Design review of a minibinder against ribosomal protein eS4

The target is the S4 RNA-binding domain of small ribosomal subunit protein eS4 from Sulfolobus acidocaldarius. The site spans helices and neighboring loops, where lysines and arginines lie among tyrosines, threonines and a few aliphatic side chains.

Target sequence: VPLAILLKYYLKAVDTTREAKRIIFDGKVLVDGKVRRDYKYPVGLMDVVEIPSADLRVRIIPDNVRYLTTINISREDAKYKFVRIMN

The starting binder has 79 residues and three helices: NEKKEILKEFKDDLKESKKEFEELKKAKDFKKLRDLRMLIIFFYEDLKKELKDMEGDKDVIKLKNEYEKLLKEVNKALN

All structures and outcomes described here are computed predictions, and none comes from an experiment.

At the start, binder helix 1 pairs Glu9, Asp13, Glu16 and Glu20 with the target's basic residues, while Ile6 and Phe10 rest against target Arg18. Binder helix 2 presents hydrophobic Met38, Leu39, Phe42 and Phe43, flanked by acidic Asp35, Asp46 and Glu50. Each variant makes one or more swaps in the best binder so far, called the reference, and is compared with it.

Phe43Tyr is predicted to diminish binding. The original ring lies against target Thr17, Lys21 and Tyr39. Tyrosine keeps the Thr17 contact and hydrogen bonds to Tyr39, but no longer packs against that residue or Lys21, and binder Glu16 loses its own hydrogen bond to Tyr39. The added hydroxyl seems a poor trade for that fit.

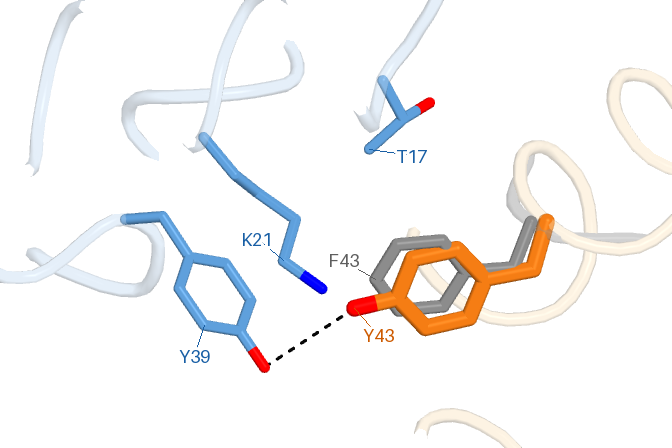
Phe43Tyr beside target Thr17, Lys21 and Tyr39, with the old side chain gray, the new one orange and target residues blue. Throughout, dashed lines are the polar contacts of just the one model drawn; the text goes by what most predictions agree on, which may be fewer bonds.

With Phe43Ile, predicted affinity decreases. Isoleucine reaches only target Thr17, giving up Lys21 and Tyr39, and binder Leu39 slips off target Pro2. Hydrophobicity alone appears insufficient, probably because a short, branched side chain cannot cover the same surface as a flat ring.

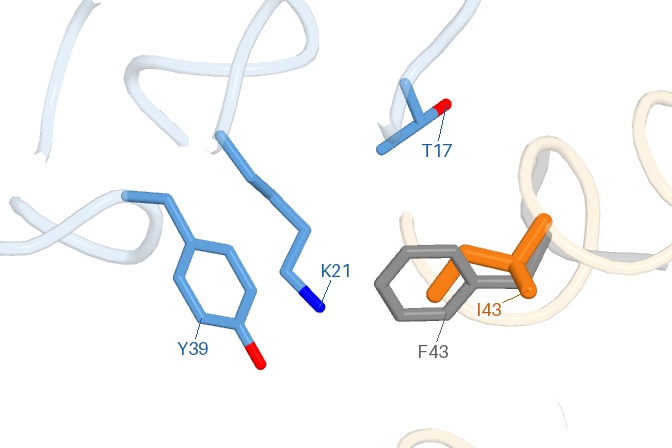
Phe43Ile with target Thr17, Lys21 and Tyr39.

Combining Glu16Asp, Asp46Met and Glu50Asp has a strongly negative predicted effect. In the reference, binder Glu16 engages target Tyr39 and Lys40, Asp46 forms a salt bridge to target Lys8 and hydrogen bonds to Thr17, and Glu50 pairs with target Arg18. The variant cannot be placed reliably, so its contacts are unknown. Shortening two acids and removing another plausibly undoes this polar network, though no single swap can be blamed.

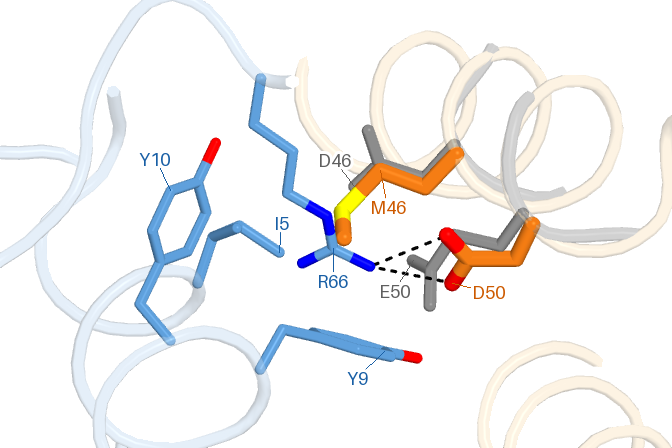
Asp46Met and Glu50Asp, with the old binder overlaid on the new pose, near target Ile5, Tyr9, Tyr10 and Arg66.

Phe10Tyr, Phe42Gly and Leu70Ala together leave predicted affinity about the same. Either ring at binder position 10 meets target Arg18, and position 70 makes no lasting target contact. Glycine gives up the packing of Phe42 against target Ile5, Lys8 and Tyr9, while binder Glu45 gains a hydrogen bond to Tyr9. This suggests that the ring at 42 is dispensable, although the other swaps may compensate.

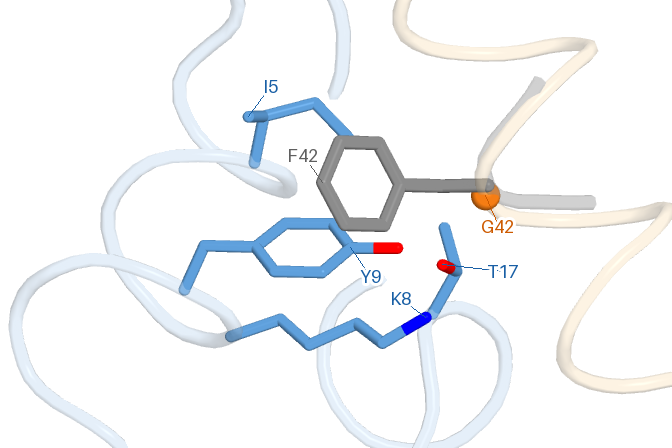
Phe42Gly among target Ile5, Lys8, Tyr9 and Thr17.

The variant carrying Phe10Gln, Phe42Tyr and Phe43Ser is expected to be a much weaker binder. It has no dependable modelled pose. The swaps alter rings that cover target Arg18, the patch around Ile5, and the surface between Thr17 and Tyr39. Given the earlier single swaps, losing binder Phe43 is a likely contributor.

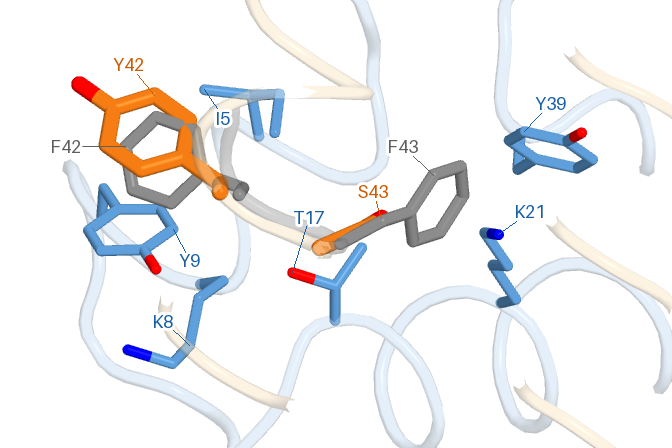
Phe42Tyr and Phe43Ser with target Ile5, Lys8, Tyr9, Thr17, Lys21 and Tyr39.

For Asp13Thr, Glu20Asp and Asp35Phe, the predicted effect is neutral. Binder Thr13 replaces a salt bridge to target Lys21 with a hydrogen bond, and binder Glu16 shifts its charge pairing from target Lys40 to Lys21. The shorter acid at 20 still reaches Lys40. Phenylalanine at 35 loses the hydrogen bond to the target's Val1 backbone but lies against Pro2 and Pro42, so the exchanges may roughly cancel.

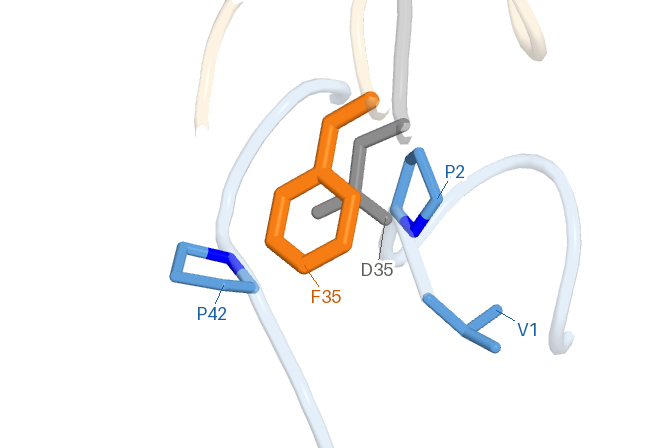
Asp35Phe near target Val1, Pro2 and Pro42.

Glu9Asp, Leu39Trp and Phe43Leu make little difference to predicted binding. Binder Asp9 keeps the salt bridge to target Arg18 but not to Arg22, and Leu43 touches only target Thr17. The large indole at binder position 39 now spans target Ala4, Ile5, Thr17, Lys21 and Tyr39. It may make up for the surface that Phe43 vacates.

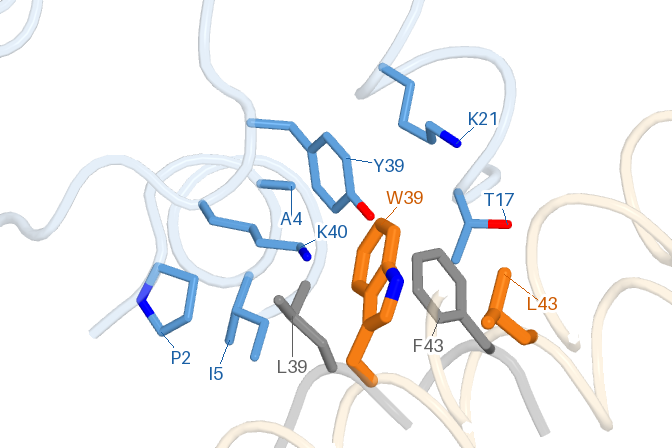
Leu39Trp and Phe43Leu with target residues including Ala4, Ile5, Thr17, Lys21 and Tyr39.

Together, Asp12Glu, Glu50Asp and Leu71Met are predicted to destabilize the complex. Of these binder positions, only 50 consistently meets the target. Aspartate there retains the salt bridge to target Arg18 but loses contact with Thr16, and binder Ile6 and Phe10 come away from Arg18. Glutamate's extra length may help organize this patch, though indirect effects of the other swaps remain possible.

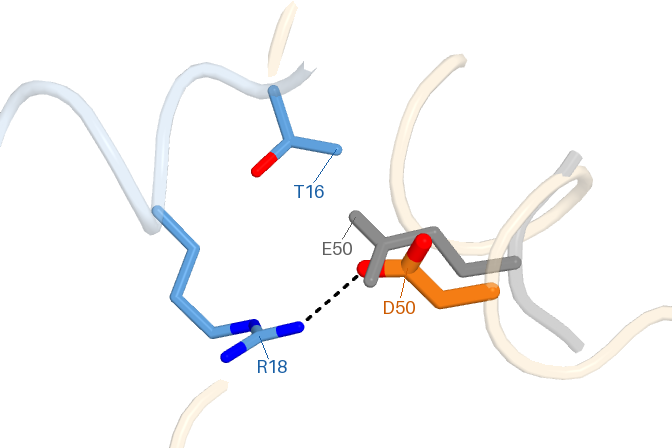
Glu50Asp beside target Thr16 and Arg18.

With Glu9Tyr, Glu16Asp and Asp35Val, predicted affinity decreases sharply. No trustworthy pose emerges, so only the old contacts offer clues. The swaps remove the binder's charge facing target Arg18 and Arg22, shorten the acid facing Tyr39 and Lys40, and eliminate a hydrogen-bonding partner for the Val1 backbone. A poorer match to this basic surface is a reasonable explanation.

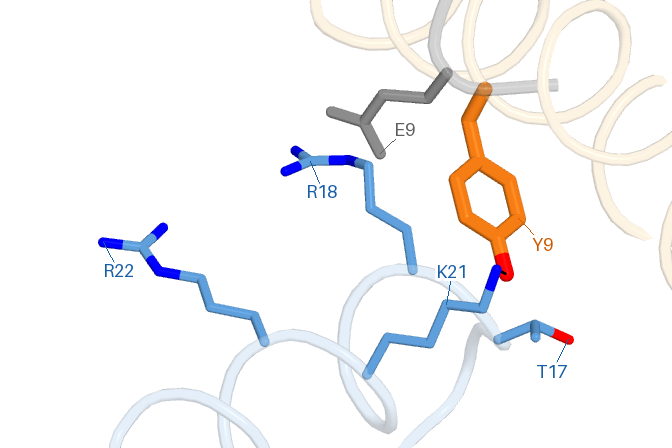
Glu9Tyr with target Thr17, Arg18, Lys21 and Arg22.

Phe42Ser is predicted to boost binding greatly. Where the ring pressed against target Ile5, Lys8 and Tyr9, serine hydrogen bonds to Lys8 and Thr17 while still touching Tyr9. Binder Glu45 gains a hydrogen bond to target Tyr9, and binder Met38 reaches target Val1. The earlier glycine variant also gained the Glu45 bond without a net benefit, which suggests that the hydroxyl matters as well as the smaller size. This variant becomes the reference.

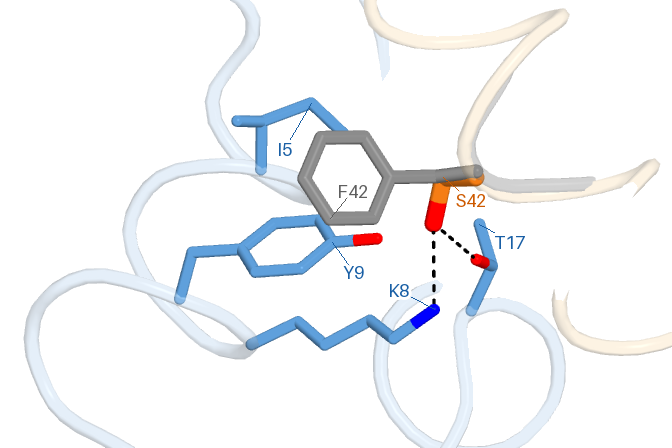
Phe42Ser among target Ile5, Lys8, Tyr9 and Thr17.

Adding Asp13Thr, Lys31Ala and Leu71Ile has a negative predicted effect. Binder Thr13 again exchanges the salt bridge to target Lys21 for a hydrogen bond, while positions 31 and 71 have no regular target partner. Binder Glu16 loses its hydrogen bond to target Tyr39, and binder Asp35 lets go of target Val1. Those losses may matter, but the contacts do not reveal which swap causes them.

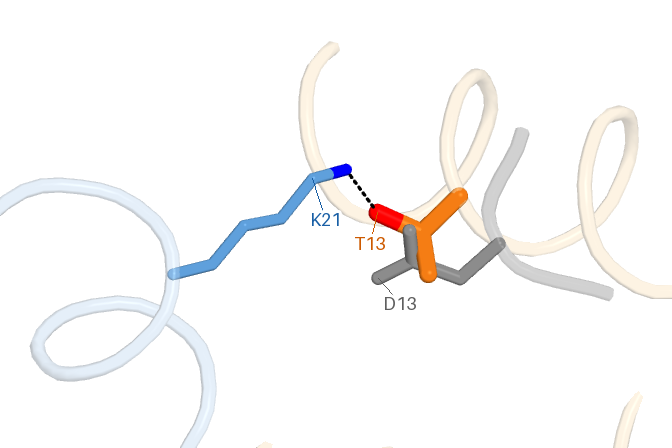
Asp13Thr facing target Lys21.

Asn1Ser, Ser17Leu and Asn79Gln give a slight increase in predicted affinity. The binder's terminal residues make no persistent contact with the target, and its new Leu17 only grazes target Tyr39. Some packing by binder Glu9 and Met38 is lost, so the contacts do not explain this small gain. All three swaps are carried into the reference.

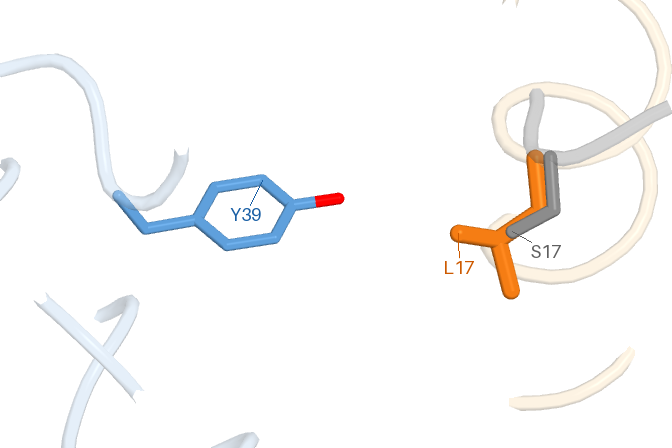
Ser17Leu near target Tyr39.

The variant with Asp13Thr, Phe30Tyr and Asn65Lys is expected to bind about as well as the reference, which stays in place. Binder Thr13 hydrogen bonds to target Lys21 in place of the salt bridge, and positions 30 and 65 remain outside the steady interface. Binder Glu9 and Phe10 gain packing against target Arg18, perhaps offsetting the lost charge pair.

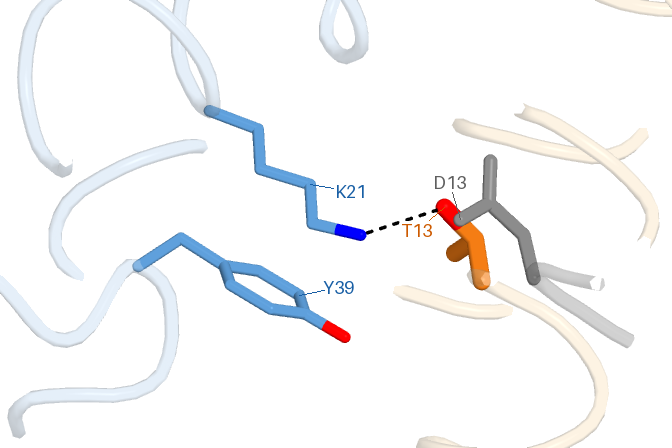
Asp13Thr with target Lys21 and Tyr39.

Phe10Tyr, Asp13Thr and Leu36Asn are together predicted to stabilize the complex, and the variant becomes the reference. Binder Tyr10 settles against target Arg18, which phenylalanine only brushed, and binder Glu9 gains packing there and a salt bridge to target Arg22. Binder Thr13 hydrogen bonds to target Lys21, Asn36 has no steady target partner, and Ser42 trades its bonds to target Lys8 for packing against Thr17. Better enclosure of Arg18 may contribute, but both Phe10Tyr and Asp13Thr have appeared in neutral variants, so the credit belongs to the combination.

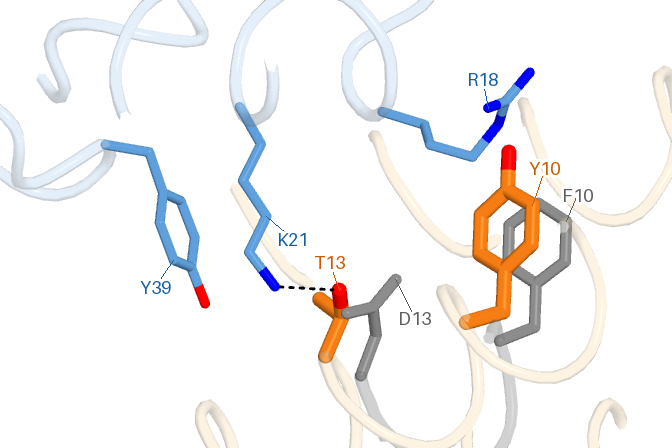
Asp13Thr and Phe10Tyr beside target Arg18, Lys21 and Tyr39.

Asp35Tyr leaves predicted binding essentially unchanged and is not kept. In this reference the aspartate touches only target Pro2. Tyrosine lies against Val1, Pro2 and Pro42 and hydrogen bonds to the Val1 backbone. The broader contact brings no clear advantage, suggesting that this patch accepts an aromatic ring without rewarding it.

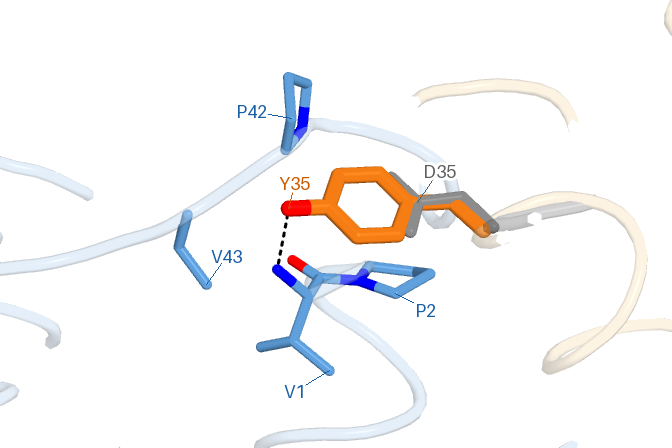
Asp35Tyr near target Val1, Pro2, Pro42 and Val43.

Tyr10Asp, Leu17Met and Lys19Ala are predicted to diminish binding. Although its charge complements arginine, binder Asp10 fails to keep the ring's contact with target Arg18, and binder Glu9 loses its salt bridge to that residue. Binder Met17 skims target Tyr39 as leucine did, and position 19 has no lasting contact. Loss of the ring is the likeliest cause, though it is not isolated.

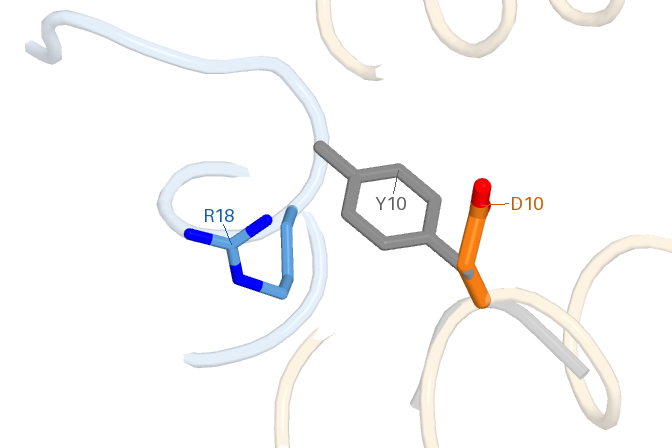
Tyr10Asp beside target Arg18.

With Ile6Gln, predicted affinity holds about level, and the reference is unchanged. Glutamine rests against target Arg18 as isoleucine does, and no other contacts shift. This position apparently accepts either a polar or a hydrophobic side chain that can reach the arginine.

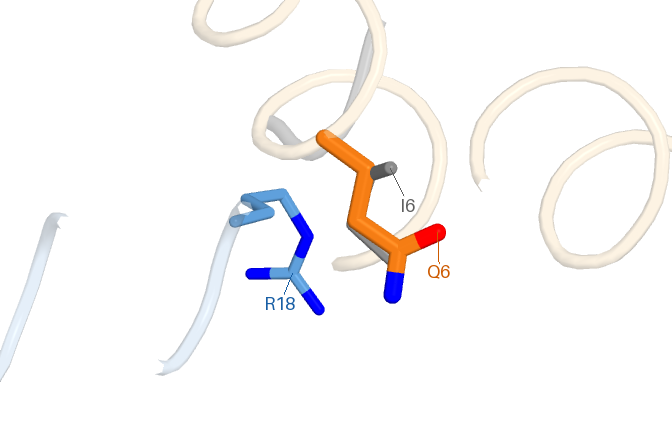
Ile6Gln next to target Arg18.

Combining Ile6Gln, Glu16Asp and Phe43Asn is expected to give a weaker binder. Binder Gln6 still meets target Arg18, while Asp16 keeps the hydrogen bond to target Tyr39 but pairs with Lys40 instead of Lys21. Binder Asn43 retains only target Thr17, losing the ring's contacts with Arg18, Lys21 and Tyr39, and binder Asp46 loses a hydrogen bond to Thr17. Since Ile6Gln alone is neutral, suspicion falls on the other swaps, especially the loss of Phe43.

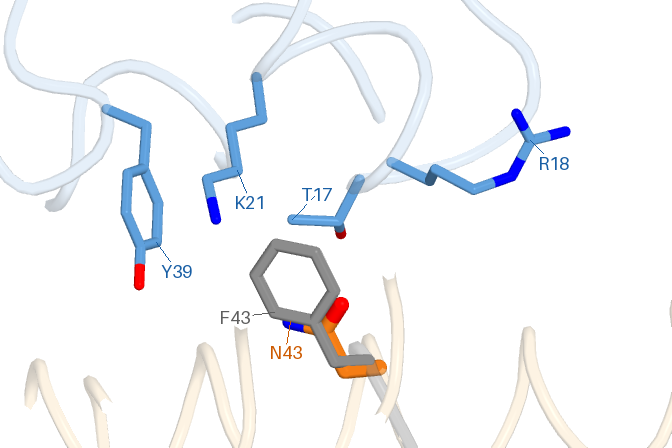
Phe43Asn with target Thr17, Arg18, Lys21 and Tyr39.

The best design overall carries Asn1Ser, Phe10Tyr, Asp13Thr, Ser17Leu, Leu36Asn, Phe42Ser and Asn79Gln. It is expected to be a much stronger binder than the starting design, and its interface is modelled with confidence.

Final sequence: SEKKEILKEYKDTLKELKKEFEELKKAKDFKKLRDNRMLIISFYEDLKKELKDMEGDKDVIKLKNEYEKLLKEVNKALQ

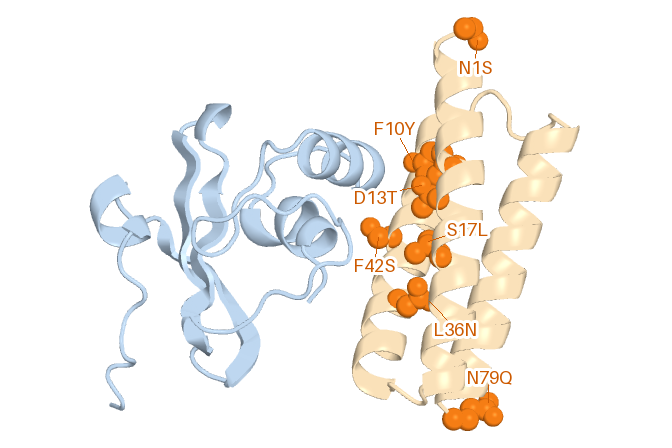
The whole final complex, with the target pale blue, the binder pale orange and side chains that differ from the start as orange spheres.

For this target, the predictions favor a small hydroxyl-bearing side chain beside an aromatic ring on binder helix 2. Ser42 hydrogen bonds to target Tyr9 and Thr17 in the final model, while Phe43 spans target Thr17, Arg18, Lys21 and Tyr39. Single swaps support both choices. Around them, binder Leu39 provides hydrophobic contact with target Pro2 and Ile5, binder Asp46 links target Lys8 and Thr17, and binder Glu50 reaches target Thr16 and Arg18.

On binder helix 1, the predictions favor glutamate at 9 for target Arg18 and Arg22, an aromatic ring at 10 against Arg18, a polar partner at 13 for Lys21, and glutamate at 16 for Lys21 and Tyr39. These preferences, like those at 39, 46 and 50, rest on combined swaps and are less certain. Binder positions 6 and 35 appear more tolerant.

The predictions argue against a bulky ring at binder position 42, shortening Glu16 or Glu50, and altering several interface acids in ways that remove Glu9 or Asp46. They also disfavor replacing Phe43, a change tolerated only in the variant where binder Trp39 covers much of the same surface.